The target is a cupin domain-containing protein from Alphaproteobacteria.

Target sequence: MFVALALAAAQTAVPADLDAVVAAPRNHVVLLENDEVRVLQVTVAPGETEAIHEHRWPSVIHIQSWQPAEDVRYAVRNGRMVELSRTALPAGAPPPAIWSPREEPHAITNKGSAPFRLFRVELKRPPR

Starting binder: MTEEELVELIVFLMAALLGGGPPTEERERRLEALRRRMLELLTAEQAMDFFVEWPYEVARNLEAGRQAPSLDELERMFDDFVRRNR

Backbone model:
Amino acid sequence: MFVALALAAAQTAVPADLDAVVAAPRNHVVLLENDEVRVLQVTVAPGETEAIHEHRWPSVIHIQSWQPAEDVRYAVRNGRMVELSRTALPAGAPPPAIWSPREEPHAITNKGSAPFRLFRVELKRPPR
Amino acid sequence: MTEEELVELIVFLMAALLGGGPPTEERERRLEALRRRMLELLTAEQAMDFFVEWPYEVARNLEAGRQAPSLDELERMFDDFVRRNR
């Protein structure tokens, strides 16, 4: 009866590439991209938890549909994903447009009954 | 205009509407006029180039703790862009 321990260990393994579009492709669809910007349609279905991913560029986030959600943050330690925090996202809808710095690895769980959706406009160079 | 240009305009409309101010009939008309001008005046490549300038300006303001740029500023930036790319 040793199969359960092996499966638990595998669930914490670090993906080779944590870029959102590689690590969580179901939730991050590229709408357009050039050398300066990448625009993502982000969708988390009701009850869905994203695969763990990071956001390597700061972004302007445009909220389409806000839902109750939980944000779990991770670190990579000794080749494993380690949970650092678990936070309910703020009550009530955020401003329609918000600034997000680079984000370390995380996963959102949509706790609502409708899609959690936003556009993320990733800025590949620092704003001037 | 191409599929990409349409997607960019959709993203632009979402960003412009989110950039502030109460939704008035005048604001809506000005945004629609601006969208139409972009579709009429820009190639796909130019629309992408302008779209790069706009979110960077939005980011600059938000990072500094200011509000997103106004519709007046967006119109001015677009007019300047068209002039520079004649």

All structures here are modeled, so every effect on binding is a prediction rather than a measurement.

## Round 1

With L17K and T43S, the binder is predicted to bind far more strongly than the starting design, and becomes the parent for further mutations. On binder helix 1, L17 has no stable partner, whereas K17 lies against target P96 and hydrogen-bonds to the backbone of target I63. Loop position 43 stays out of contact, so lysine's long reach and donor tip are the likelier explanation, though untested alone.

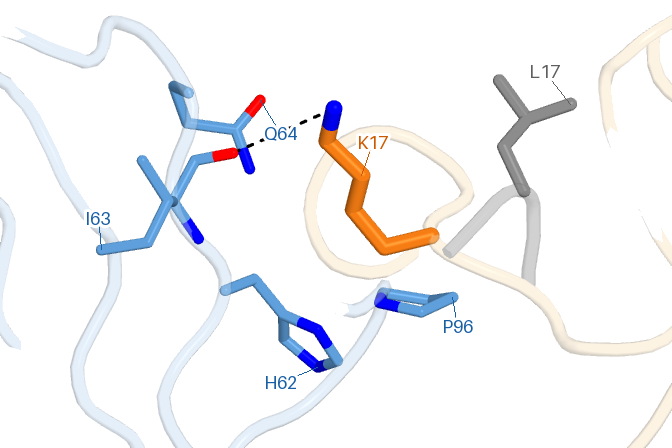
L17K near target H62, I63, Q64 and P96, with the old side chain gray, the new one orange and target residues blue. These views use one predicted model apiece and draw its polar contacts as dashes; only those that persist from model to model count as bonds in the text.

## Round 2

If I10T and L18V are applied, binding is expected to stay about level, so the parent stands. The smaller threonine on helix 1 still meets target L32 and adds V39. Loop residue 18 gives up only a glancing contact with target P96, and binder F51 leaves target V121.

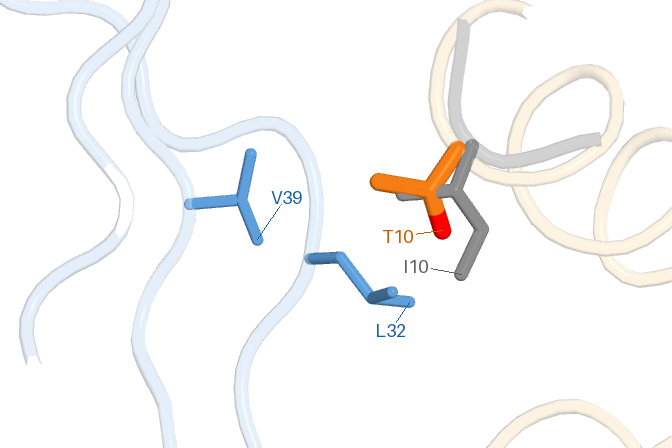
I10T beside target L32 and V39.

## Round 3

On this prediction, P55A, Y56L and L62I make binding far weaker, and are discarded. These helix 3 positions originally cover target V121, the region around L123, and A97 to W99, respectively. The variant cannot be placed reliably, but leucine lacks the hydroxyl with which Y56 bonds to the target backbone at E36, K124 and R125, a plausible cost.

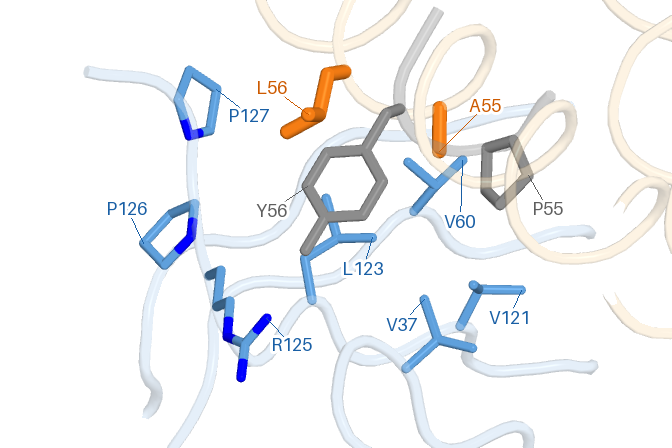
Y56L and P55A with target V121, L123, R125 and P127.

## Round 4

I10Q, A15G and A59E together hurt predicted binding badly, and are dropped. In the parent, I10 meets target L32, A15 grazes F119, and A59 sits against W99 and P127. No dependable complex emerges to explain the loss, although polar groups may suit these surfaces poorly and glycine can loosen a helix.

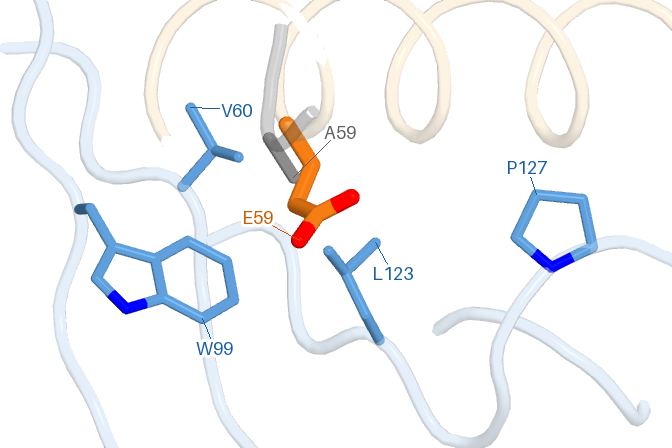
A59E near target W99 and P127.

## Round 5

Carrying V11I and R60K, the binder is predicted to bind more weakly than the parent, which is retained. I11 keeps target F119 and adds L31, while K60 loses arginine's faint contact with target P127 and R128. These small differences do not clearly explain the decline.

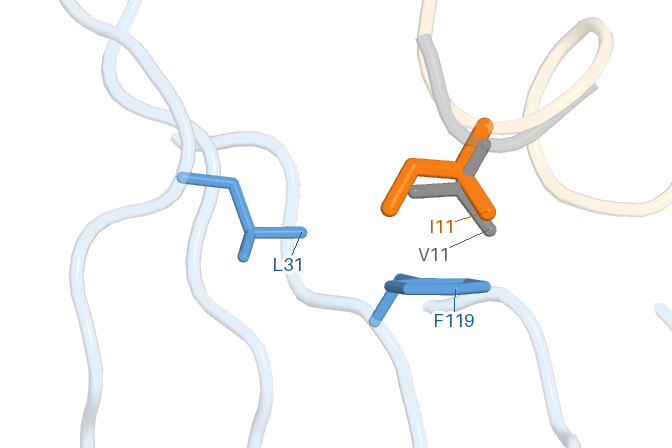
V11I beside target L31 and F119.

## Round 6

If I10Y, V11L and K17M are applied, modeled binding falls sharply, and none is kept. Binder positions 10 and 11 release target L32 and F119, and M17 trades lysine's bond to target I63 for a backbone hydrogen bond with H62. The binder shifts, suggesting that the altered helix 1 no longer fits its former seat.

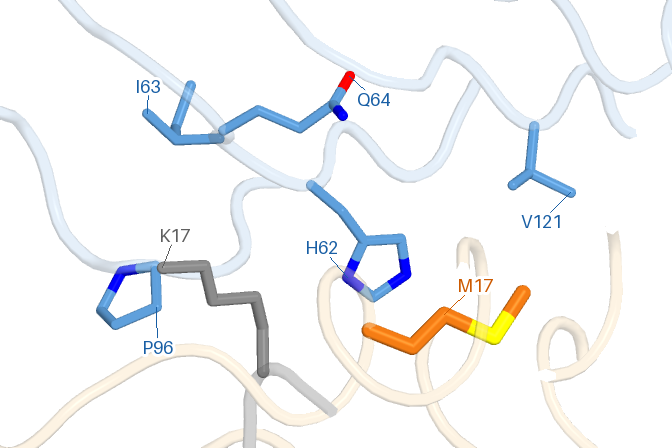
K17M near target H62, I63 and P96.

## Round 7

By prediction, I10M and M48I make binding much weaker, leaving the parent in place. M10 still reaches target L32, but I48 on helix 3 loses it and only brushes N34. Branched isoleucine may lack methionine's flexible reach. Binder V7 and M14 also lose packing.

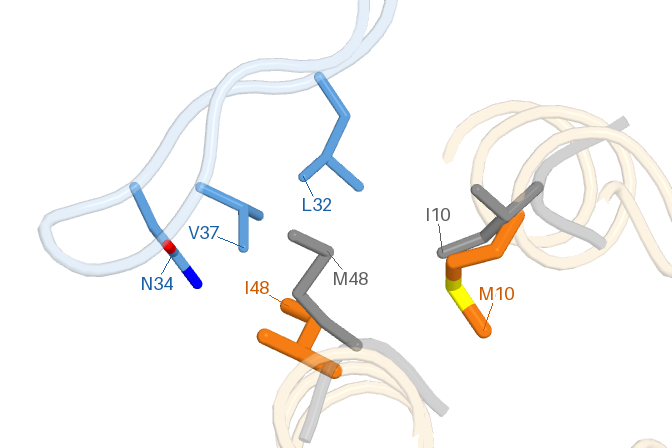
M48I and I10M with target L32, N34 and V37.

## Round 8

Together, I10M, L18K and A59K greatly hurt computed binding and are set aside. The binder shifts: position 10 leaves target L32, K18 merely skims P96, and K59 keeps W99 but loses P127. Binder K17 also loses its hydrogen bond, so the disturbance extends beyond the mutated sites.

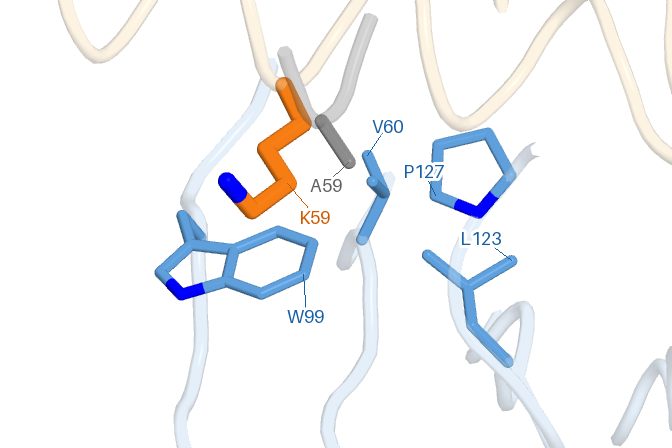
A59K near target W99 and P127.

## Round 9

With M48E and E63D, the binder is predicted to bind far more weakly, and the parent stays. E48 still lies on target L32, but brings a charge to a nonpolar contact, while the shorter D63 scarcely reaches target W99. Either could contribute, as could binder F51 leaving target V39 and V121.

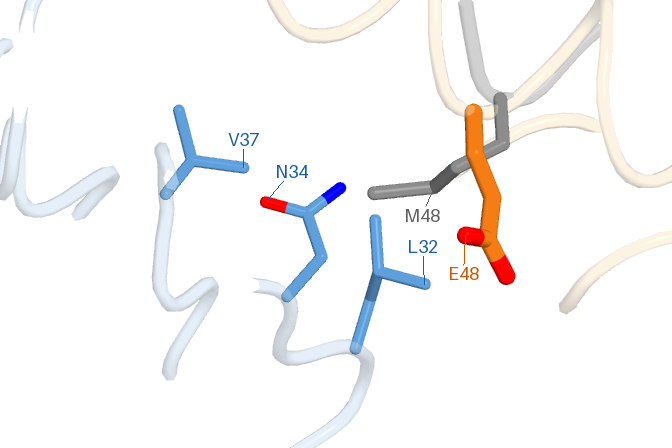
M48E beside target L32, N34 and V37.

## Round 10

If F12E and P55V are applied, binding is predicted to rise, and this variant becomes the parent. E12 touches target F119, where F12 has no lasting contact. V55 keeps proline's contact with target V121 and adds V60 and L123; it also restores a backbone NH, which may steady helix 3.

On helix 1, binder L9 and L13 gain contacts as V7, I10 and V11 lose theirs. The helix seems to present a different face, so the gain cannot be assigned to one side chain.

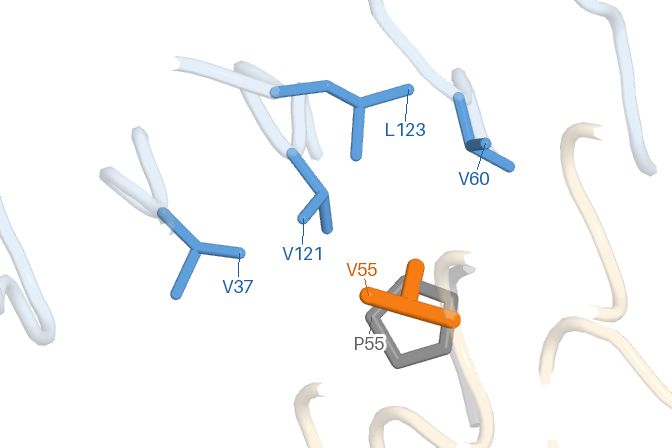
P55V among target V37, V60, V121 and L123.

## Round 11

On this prediction, M48R, Y56H and L62V make binding far weaker and are not adopted. The variant has no trustworthy placement. Possible costs include a charge where M48 meets target L32, a shorter reach where Y56 bonds to the target backbone, and less bulk where L62 covers target A97 and I98.

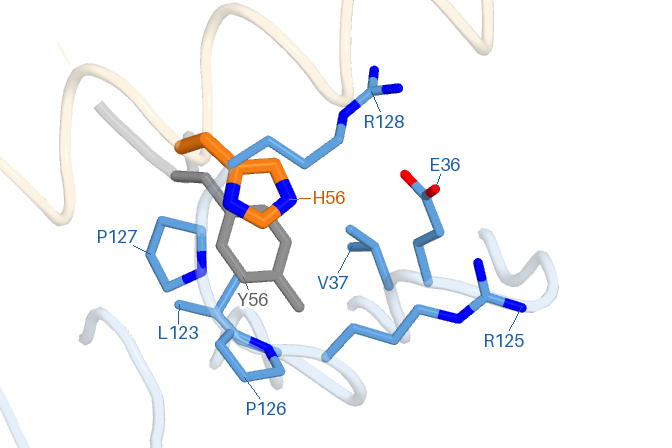
Y56H near target E36, L123, R125 and P127.

## Round 12

F51V, L62N and E63D severely hurt predicted binding, and the parent is kept. Its F51 spans target V37, V39 and V121, while its L62 and E63 cover target A97 to W99. Smaller or more polar replacements plausibly weaken this packing, but the variant's arrangement is too uncertain to show it.

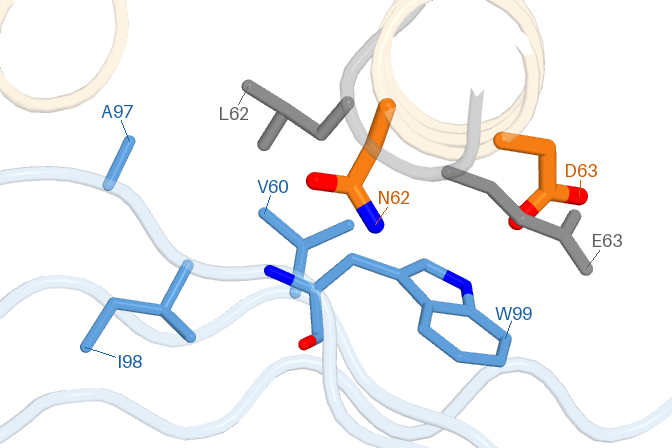
L62N and E63D, overlaid on the parent's pose, with target A97, I98 and W99.

## Round 13

With L6S and T24D, the binder is predicted to bind about as strongly as the parent, which it does not replace. Serine gives up leucine's contact with target L32, and loop position 24 remains unengaged. The L6 contact appears dispensable, perhaps because other binder residues also cover L32.

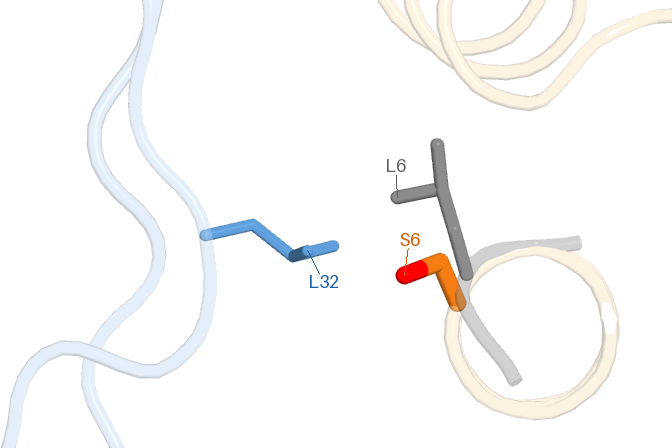
L6S beside target L32.

## Round 14

If K17L, W54F and Q67R are applied, expected binding goes up, giving a new parent. By now K17 rests on target V60 without its earlier hydrogen bond. Leucine keeps V60 and adds F119, which binder A16 also gains; positions 54 and 67 have no stable target partners.

This reverses a mutation from round 1. A reasonable inference is that position 17 now faces more hydrophobic surroundings, although the accompanying mutations may act indirectly.

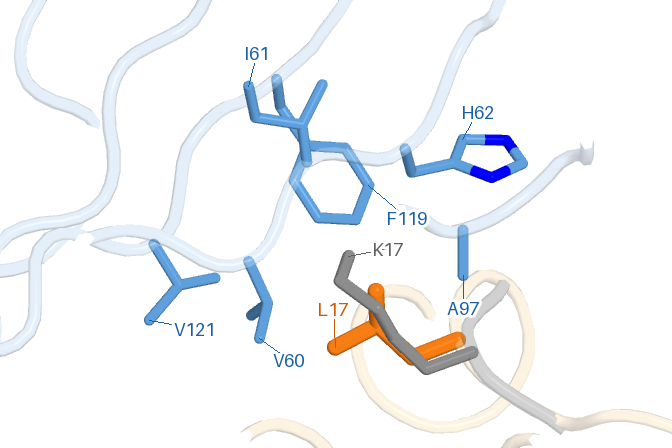
K17L near target V60, H62 and F119.

## Round 15

By prediction, L17Q, A59Y and L62F make binding much weaker and are rejected. Y59 spreads across target P58, W99, L123, P126 and P127, but Q17 loses F119, and F62 exchanges A97 and I98 for W99. Binder A16 also loses its backbone hydrogen bond to target H62. Broader packing at one site apparently fails to repay losses elsewhere.

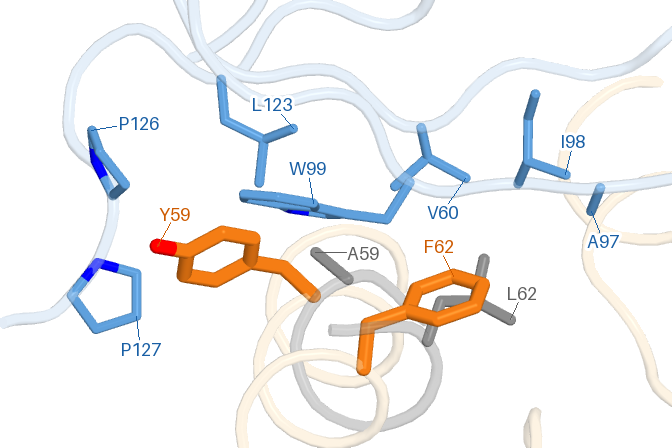
A59Y and L62F with target A97, I98, W99 and P127.

## Round 16

L17S, V58E and L62I hurt modeled binding and are not carried forward. E58 gains a hydrogen bond to target H62 and I62 adds W99, but S17 leaves V60 and F119 for P96. The binder shifts and its L9 and L13 lose hydrophobic contacts, which may outweigh the new bond.

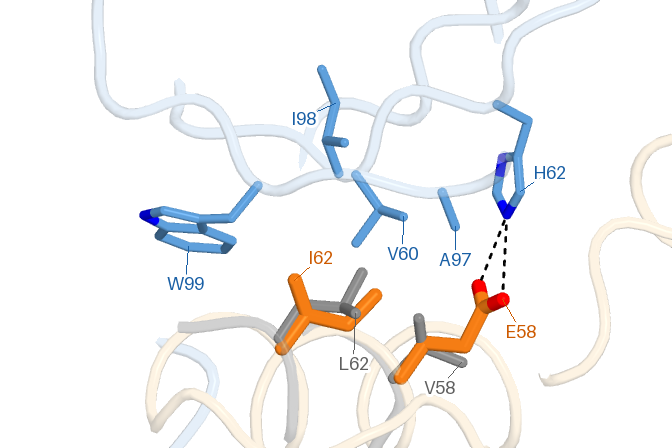
L62I and V58E with target V60, H62, I98 and W99.

## Round 17

With V7I and L17F, predicted binding roughly matches that of the parent, which is retained. Position 7 stays out of contact. F17 keeps target V60 and trades F119 for I61, H62, A97 and V121, while binder F51 loses V121. The larger ring seems to redistribute packing without improving it.

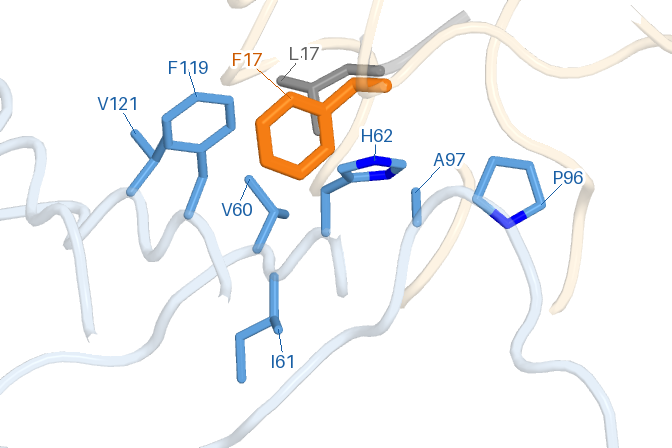
L17F among target V60, H62, F119 and V121.

## What the target favors

The best design is the parent from round 14, predicted to bind far more strongly than the start through a confidently modeled interface. It carries F12E, T43S, W54F, P55V and Q67R, with position 17 back to leucine.

Final binder: MTEEELVELIVELMAALLGGGPPTEERERRLEALRRRMLELLSAEQAMDFFVEFVYEVARNLEAGRRAPSLDELERMFDDFVRRNR

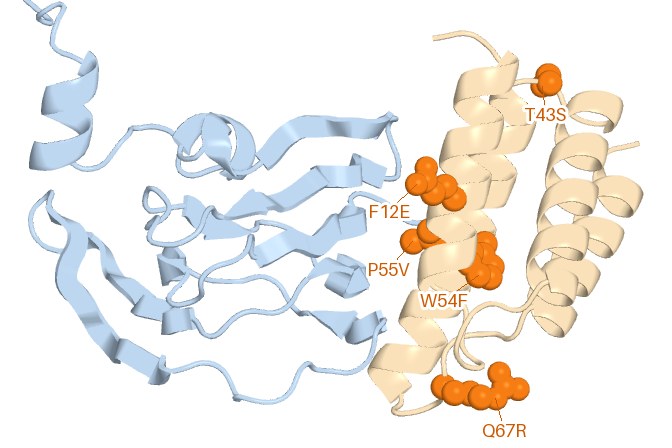
The final complex, with the target pale blue, the binder pale orange and side chains that differ from the start as orange spheres.

The predictions favor two helices laying mostly nonpolar side chains across the target's strands. On helix 1, binder L9 covers target L31 and L32, L13 covers V39 and F119, and the small A16 brings its backbone to H62. In this arrangement, position 17 suits leucine or phenylalanine against target V60.

On helix 3, they favor flexible, uncharged M48 at target L32, aromatic F51 over V37, V39 and V121, and compact valines at binder positions 52, 55 and 58. Binder Y56 supplies both a ring and a hydrogen bond to the target loop around R125. Binder L62 covers target A97 and I98, and E63 is long enough to reach W99.

The predictions disfavor shortening binder residues 51, 56 or 63, replacing M48 or L62, and putting bulk or charge at position 59. Each caution comes from combined mutations, so the individual costs remain uncertain. Added contacts alone are a poor guide, especially when they displace existing hydrophobic packing.